User: The target is the outer-membrane lipoprotein carrier protein of Aliivibrio fischeri.

Target sequence: SPQSELTERLNQNAGFEAGFTQKVLSPEGDVLMQGEGDVKILRPNLFRWHTQTPDENLLVTDGNTLWYYNPFVEQVTLMGLEKATTQTPFVLLTRNKASDWDNYSVSQNGDAFTVSPKADSAVKSEFIVRIQENGKVTGFSVVEQDGQRSDFDFTKFEAKKPAKNNFTFAIPDGVDIDDQR

Starting nanobody, numbered sequentially: EVQLVESGGGLVQPGGSLRLSCAASRFIFIVYYMYWVRQAPGKGLEWVSEINLDGTTKKYPDSVKGRFTISRDNAKNTLYLQMNSLRPEDTAVYYCAAGDYLLRILGLPDLFTYRGQGTLVTVSS

This is the structural model for those sequences.
Amino acid sequence: SPQSELTERLNQNAGFEAGFTQKVLSPEGDVLMQGEGDVKILRPNLFRWHTQTPDENLLVTDGNTLWYYNPFVEQVTLMGLEKATTQTPFVLLTRNKASDWDNYSVSQNGDAFTVSPKADSAVKSEFIVRIQENGKVTGFSVVEQDGQRSDFDFTKFEAKKPAKNNFTFAIPDGVDIDDQR
Amino acid sequence: EVQLVESGGGLVQPGGSLRLSCAASRFIFIVYYMYWVRQAPGKGLEWVSEINLDGTTKKYPDSVKGRFTISRDNAKNTLYLQMNSLRPEDTAVYYCAAGDYLLRILGLPDLFTYRGQGTLVTVSS
């Protein structure tokens, strides 16, 4: 099935690092924003998502706490990881357990897999994962219910386990703390 | 530091109208979902309106639907709330708020990460 093919490809690698470019499109197809950054993932639940442009921020987790840090604004928001990610695409890209797929249907067109929420799901966005047979992730898209979408193209993909110290965060001096845990 | 500065509040009679503005600076306005939230005396924060990045999708709770209209001008980094047919129960401090689009597209909670200082709207005879 498309789902089992996708999960087999995701299971090829315990983690990866990549750069990305991002494009955000309006429902009418106009480009609203372009950006770039990098991402590190270590399964089952560690990730570091660094957006360099246009608005620098860092989204990182140590497996318990999720930090969202914007250095320009000088603020960090703290969230509990499990509470924040109960119905998030990161569960699919990171953990990849069989039960994580219960709320989704998967279709396939070549290396592109469309992950659609089932009719009564609280999740309303479609996710498109582009992943080769060897486990190389080339891109990721999110299509919101209103038609606005984000396209991420991965560059410099490396199938390796990032060191665990990438998944920590030390709050800089003078940063406002918004603790939502 | 993000600055969200609300204006346009004031005293108005029931049935009247007000237009709130929110001037945004020191962040990239177009990558944020924008919101109006309000706090009536002795109550918690209540969501009032939401608008997506280009302003094509607008959402409202039943308590204000049909009376309030949210809009944004991305060239001027400004958010608006047109409030019509005002009622005494609309009396509150109204806050402009922003949520990062990355959090939203990754399915993370929208926690109104940035809020302004608020503008007071009083609806009374």
């Amino acid at each position: 099935s498309p789902q089992s093919e996708l999960t087999e490809r995701l299971n090829q690698n315990a983690g990866f690092e990549a750069g990305f470019t991002q494009k955000v499109l309006s429902p009418e197809g106009d480009v609203l924003m372009q950006g770039e950054g990098d991402v590190k993932i270590l399964r089952p639940n560690l990730f570091r998502w660094h957006t360099q442009t246009p608005d620098e921020n860092l989204l990182v987790t140590d497996g318990n706490t999720l930090w969202y840090y914007n250095p320009f604004v000088e603020q960090v928001t703290l969230m509990g990881l499990e509470k924040a990610t109960t119905q998030t695409p990161f569960v699919l890209l990171t953990r990849n357990k069989a039960s994580d797929w219960d709320n989704y249907s998967v279709s396939q067109n070549g290396d592109a897999f469309t992950v659609s929420p089932k009719a009564d799901s609280a999740v309303k966005s479609e996710f498109i994962v582009r992943i080769q047979e060897n486990g190389k992730v080339t891109g990721f898209s999110v299509v919101e219910q209103d038609g606005q979408r984000s396209d991420f193209d991965f560059t410099k993909f490396e199938a390796k386990k990032p060191a665990k110290n990438n998944f920590t965060f030390a709050i800089p001096d003078g940063v406002d703390i918004d603790d939502q845990r | 530091e993000v600055q969200l500065v609300e204006s346009g509040g004031g005293l108005v009679q029931p049935g009247g109208s007000l237009r709130l503005s929110c001037a945004a600076s020191r962040f990239i306005f177009i990558v944020y979902y924008m919101y109006w939230v309000r706090q009536a005396p002795g109550k918690g924060l209540e969501w009032v309106s939401e608008i997506n990045l280009d302003g094509t999708t607008k959402k409202y709770p039943d308590s204000v639907k049909g009376r309030f209209t949210i809009s944004r001008d991305n060239a001027k980094n400004t958010l608006y709330l047109q409030m019509n047919s005002l009622r005494p129960e609309d009396t509150a401090v109204y806050y402009c708020a922003a949520g990062d689009y990355l959090l939203r597209i990754l399915g993370l909670p929208d926690l109104f990460t940035y809020r302004g200082q608020g503008t007071l709207v009083t609806v009374s005879s």

All structures and outcomes here are computed predictions, unconfirmed by experiment.

With V31H in the binder, is the complex more or less stable?

Advisor: About equally stable, as predicted. In CDR1, V31 touches target M33. Histidine keeps that contact, reaches target P54 and hydrogen-bonds to D55, to no evident benefit. V31 stays.

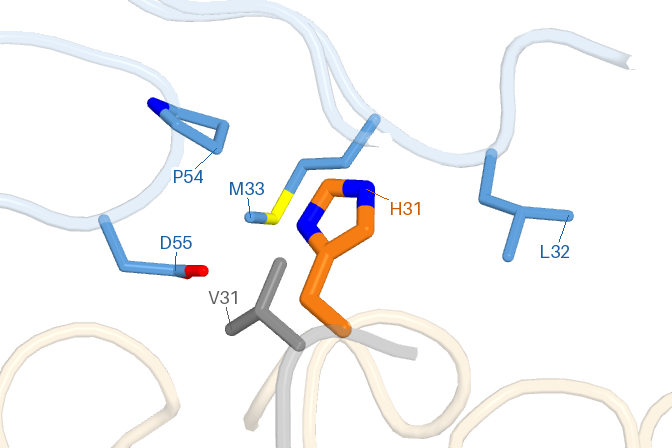
V31H near target L32, M33, P54 and D55, with the old side chain gray, the new orange and target residues blue. The close-ups each come from a single predicted structure, whose polar contacts are dashed; only those that persist from model to model count as bonds in the text.

User: Suppose Y32N goes in. What happens to binding?

Advisor: Little change is predicted. This CDR1 position loses its hydrogen bond to target D55, while binder Y114 gains one to target N70, perhaps compensating. Y32 stays.

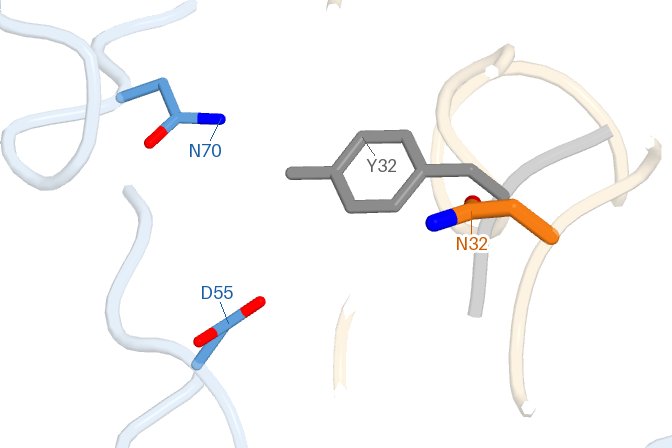
Y32N with target D55 and N70.

User: How does R26K rate?

Advisor: Most likely neutral. The CDR1 arginine only grazes target F72 and V73, and lysine, also positive, grazes just F72. The parent sequence is unchanged.

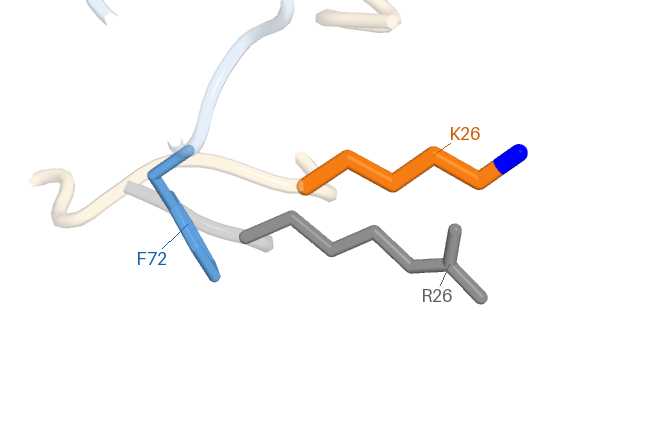
R26K beside target F72.

User: Would T113L make the binder better?

Advisor: Probably, yes. This CDR3 position keeps its backbone hydrogen bond to target Q75, and leucine adds packing against target Y68 and T77. The longer, nonpolar side chain seems to cover surface that threonine leaves unused. T113L enters the parent sequence.

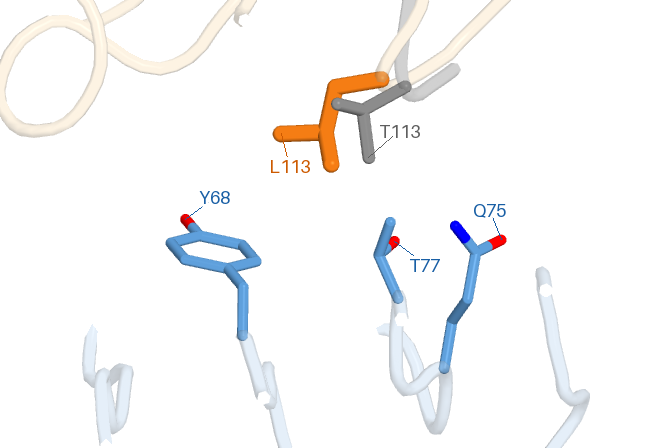
T113L with target Y68, Q75 and T77.

User: Do F27R and V31K together make the complex more or less stable?

Advisor: Less stable, the prediction says. In CDR1, R27 rests on target F72, which F27 only brushes. K31 keeps valine's contacts and adds a salt bridge to target D55, but binder I28 and Y32 lose their hold on that aspartate. The new charge pair may not repay those losses, though neither substitution can be blamed alone. Both are dropped.

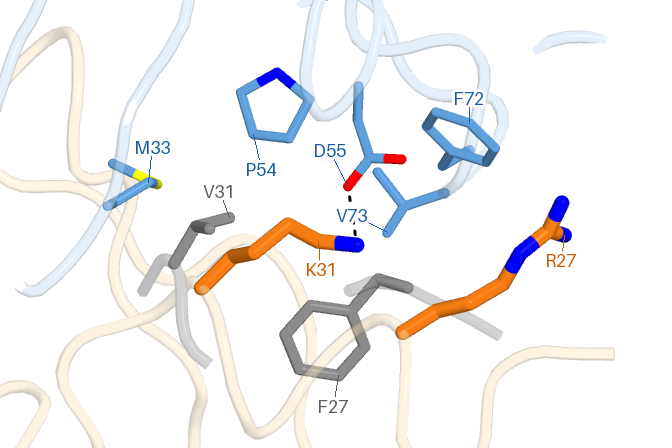
F27R and V31K with target M33, P54, D55, F72 and V73.

User: What happens to binding with I105S and P109G?

Advisor: It is predicted to improve. In CDR3, I105 lies against target V142, S150 and F152. Serine still touches F152 and hydrogen-bonds to target Q22 and S150, suggesting that this spot suits a small polar group. G109 gives up proline's contacts with target M79 and A84, while binder K59 gains a salt bridge to target E144. The pair shares the credit and is carried forward.

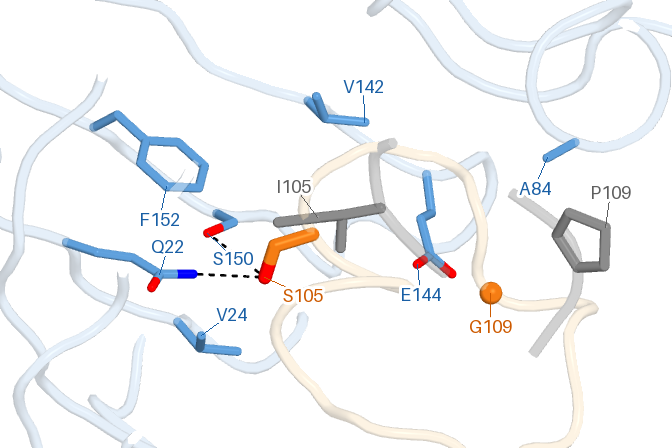
I105S and P109G with target Q22, A84, V142, S150 and F152.

User: How do F27Y and S105Q rate?

Advisor: Very harmful, most likely. Y27 settles against target F72, while Q105 trades serine's hydrogen bonds to target Q22 and S150 for one to E144. Glutamine may be too long to serve serine's partners, although this design does not separate the two substitutions. Neither is kept.

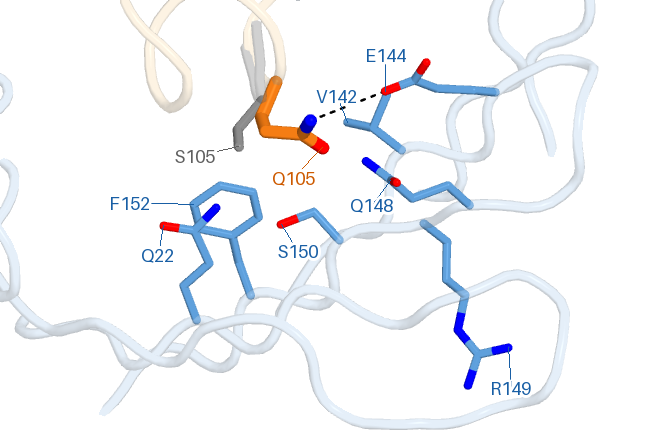
S105Q with target Q22, E144, S150 and F152.

User: Would Y33S improve the binder?

Advisor: Probably not; it looks worse. Y33 in CDR1 both packs against and hydrogen-bonds to target Q148, and serine appears too short for either. Binder N52 and Y101 pick up hydrogen bonds to Q148, apparently without making up the difference. Y33 remains.

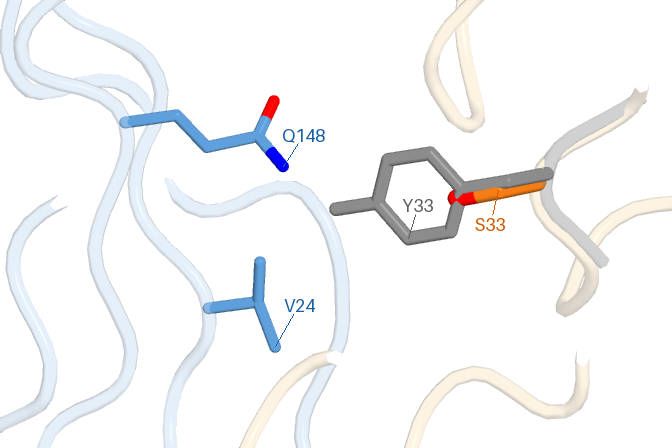
Y33S with target V24 and Q148.

User: With L103Y and L106F, is the complex more or less stable?

Advisor: Its predicted stability is about the same. In CDR3, position 103 moves from target L59 and Y68 to M79. F106 keeps leucine's contacts with target W49, F90, F140 and F152 and its backbone bond to T88, adding L59. This hydrophobic region seems to accept the two rings without rewarding them, so both leucines stay.

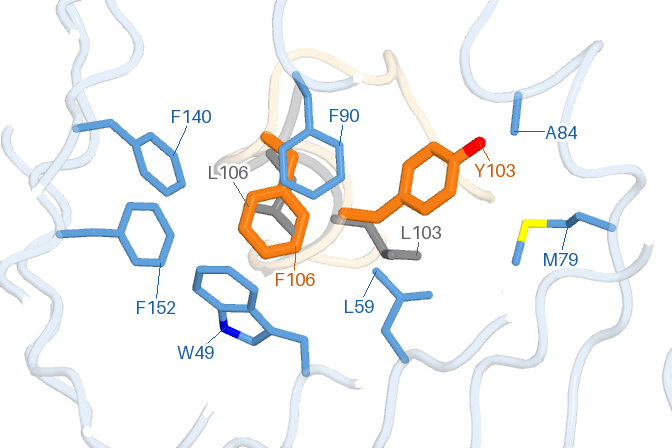
L103Y and L106F with target W49, L59, M79, F90, F140 and F152.

User: Suppose Y101S is introduced. How does binding respond?

Advisor: Hardly any change is expected. Y101 in CDR3 lies across target Q22, V24, M33 and P54, whereas serine only skims the first three. The contacts do not explain why losing so much packing costs so little. The parent sequence keeps Y101.

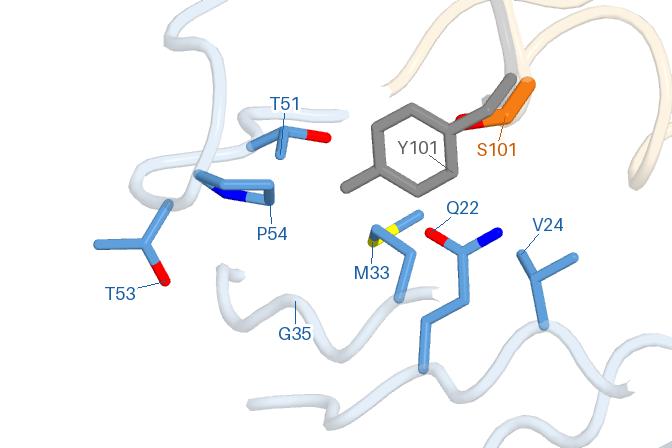
Y101S with target Q22, V24, M33 and P54.

User: How would you rate L103V?

Advisor: Neutral, most likely. The shorter valine keeps target Y68 but no longer reaches L59. Binder F112 gains packing against target L66 and Y68, which may offset that. L103 stays.

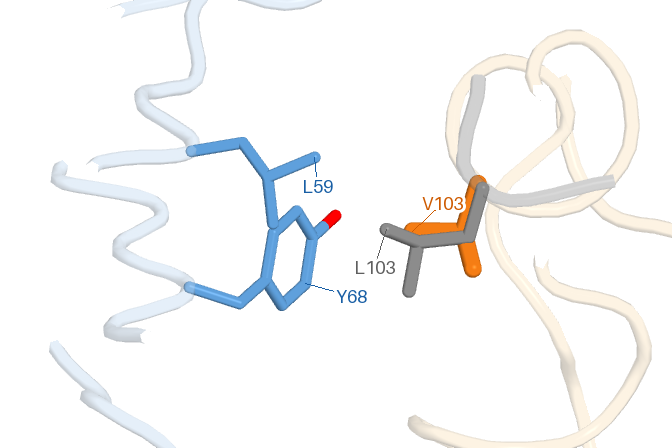
L103V with target L59 and Y68.

User: Would K58T with Y101F make a better design?

Advisor: Probably not; it looks unchanged. Neither lysine nor threonine at CDR2 position 58 makes lasting contact with the target, and F101 covers target Q22, V24, M33 and P54 as tyrosine does. Neither is adopted.

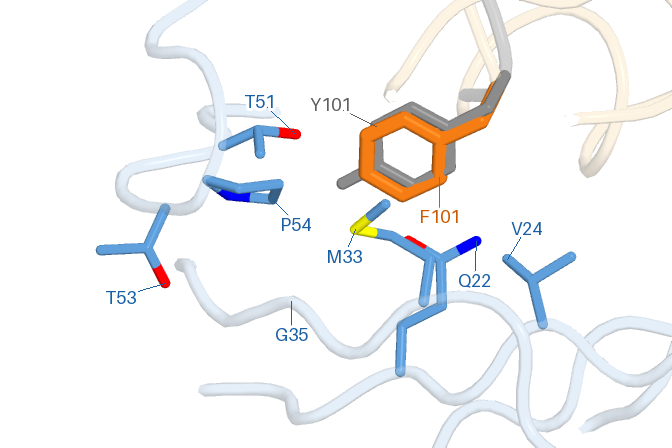
Y101F in the paired design, with target Q22, V24, M33 and P54.

User: And does Y101F alone leave the complex more or less stable?

Advisor: About equally stable, as modelled. The ring meets the same target residues, so tyrosine's hydroxyl appears dispensable. The parent sequence stands.

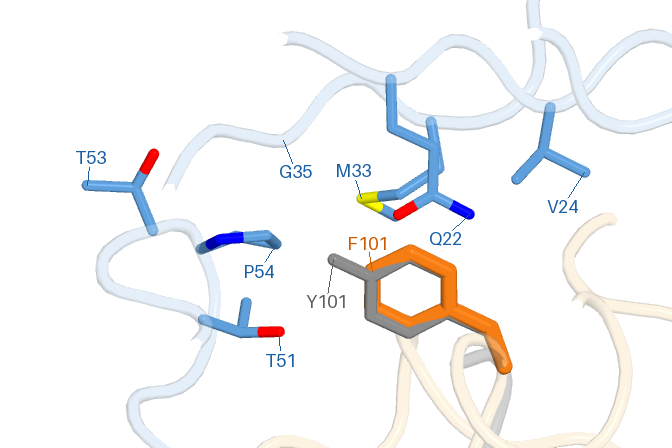
Y101F with target Q22, V24, M33 and P54.

User: What does L111I do to binding?

Advisor: It is expected to improve it. L111 in CDR3 touches target M79 and A84, while isoleucine touches only M79. Branching nearer the backbone might suit the loop's shape, but the contacts do not account for the gain. I111 joins the parent sequence.

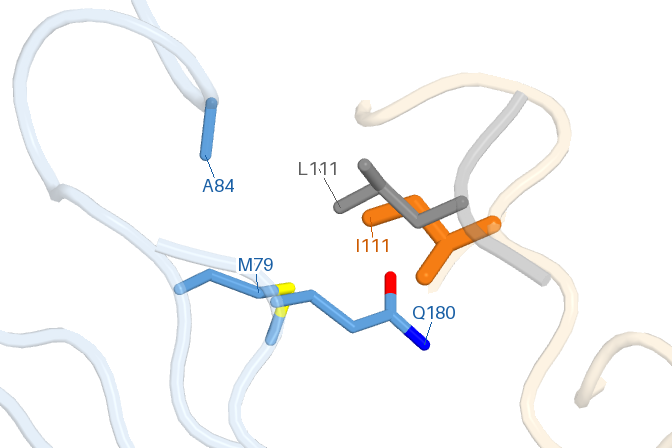
L111I with target M79, A84 and Q180.

User: How do G99L and D110P rate together?

Advisor: Beneficial, most likely. Neither CDR3 position holds a steady contact with the target before or after, but binder G109 gains a backbone-to-backbone hydrogen bond with target A84. Replacing glycine and introducing proline both restrict a backbone, so the pair may steady the loop in its bound shape. Both are carried forward, their separate effects unknown.

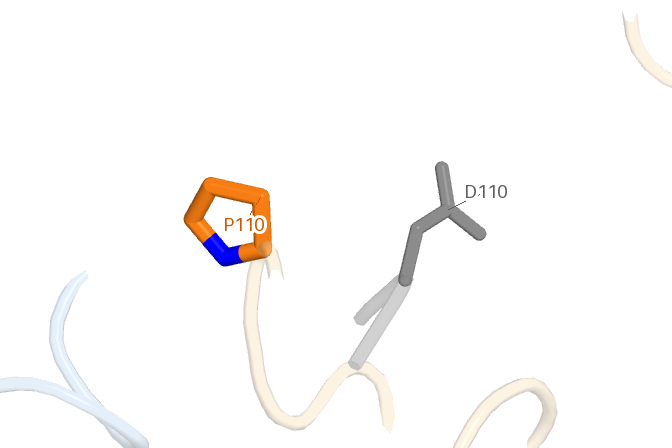
D110P, with the old binder laid onto the new pose and no target residue near enough to draw.

User: Would L106Y make the binder better?

Advisor: Probably not; it looks worse. L106 sits among target F90, F140 and F152. Tyrosine keeps the backbone bond to target T88, reaches L59 and hydrogen-bonds to W49, but loses F140, and binder L102 comes away from target W49. Since phenylalanine is tolerated here alongside L103Y in an earlier parent sequence, the trouble may be a hydroxyl in greasy surroundings more than the ring itself. L106 stays.

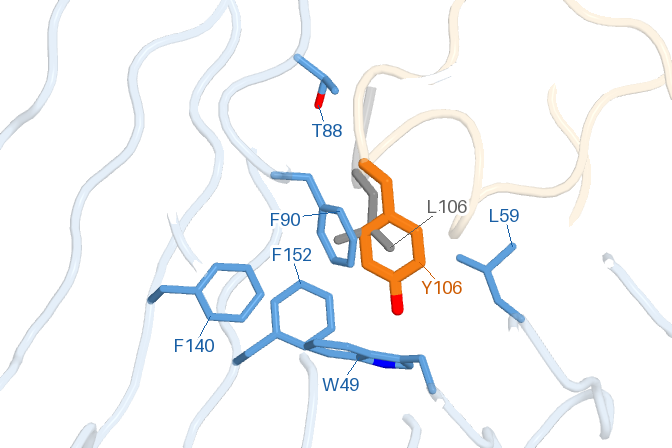
L106Y with target W49, L59, T88, F90, F140 and F152.

User: Which design is best overall?

Advisor: The one carrying G99L, I105S, P109G, D110P, L111I and T113L, all in CDR3. It is predicted to be far better than the start, with a confidently modelled interface.

Its sequence: EVQLVESGGGLVQPGGSLRLSCAASRFIFIVYYMYWVRQAPGKGLEWVSEINLDGTTKKYPDSVKGRFTISRDNAKNTLYLQMNSLRPEDTAVYYCAALDYLLRSLGLGPIFLYRGQGTLVTVSS

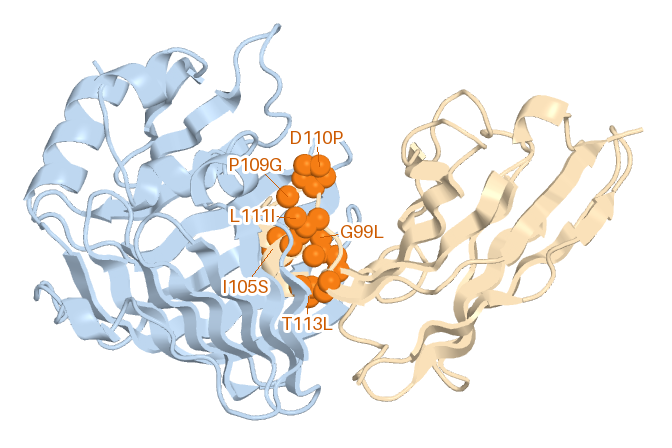
The final complex, with the target pale blue, the binder pale orange and side chains that differ from the start as orange spheres.

User: What does this target want from a binder?

Advisor: The predictions favor a CDR3 that lays aliphatic side chains on the target's hydrophobic surface: L102 on target W49 and F152, L106 among F90, F140 and F152, I111 on M79, and L113 on Y68 and T77. Polar contacts complete the fit, with a small S105 bonding to target Q22 and S150, and binder K59 and R104 pairing with target E144. Loop shape seems to matter too, though L99, G109 and P110, like S105, are supported only as members of pairs.

The predictions argue against tyrosine at binder position 106, serine at 33, F27R with V31K, and especially F27Y with S105Q. Binder positions 26, 32, 58, 101 and 103 tolerate the substitutions tried, and extra contacts alone, as with V31H, do not ensure better predicted binding.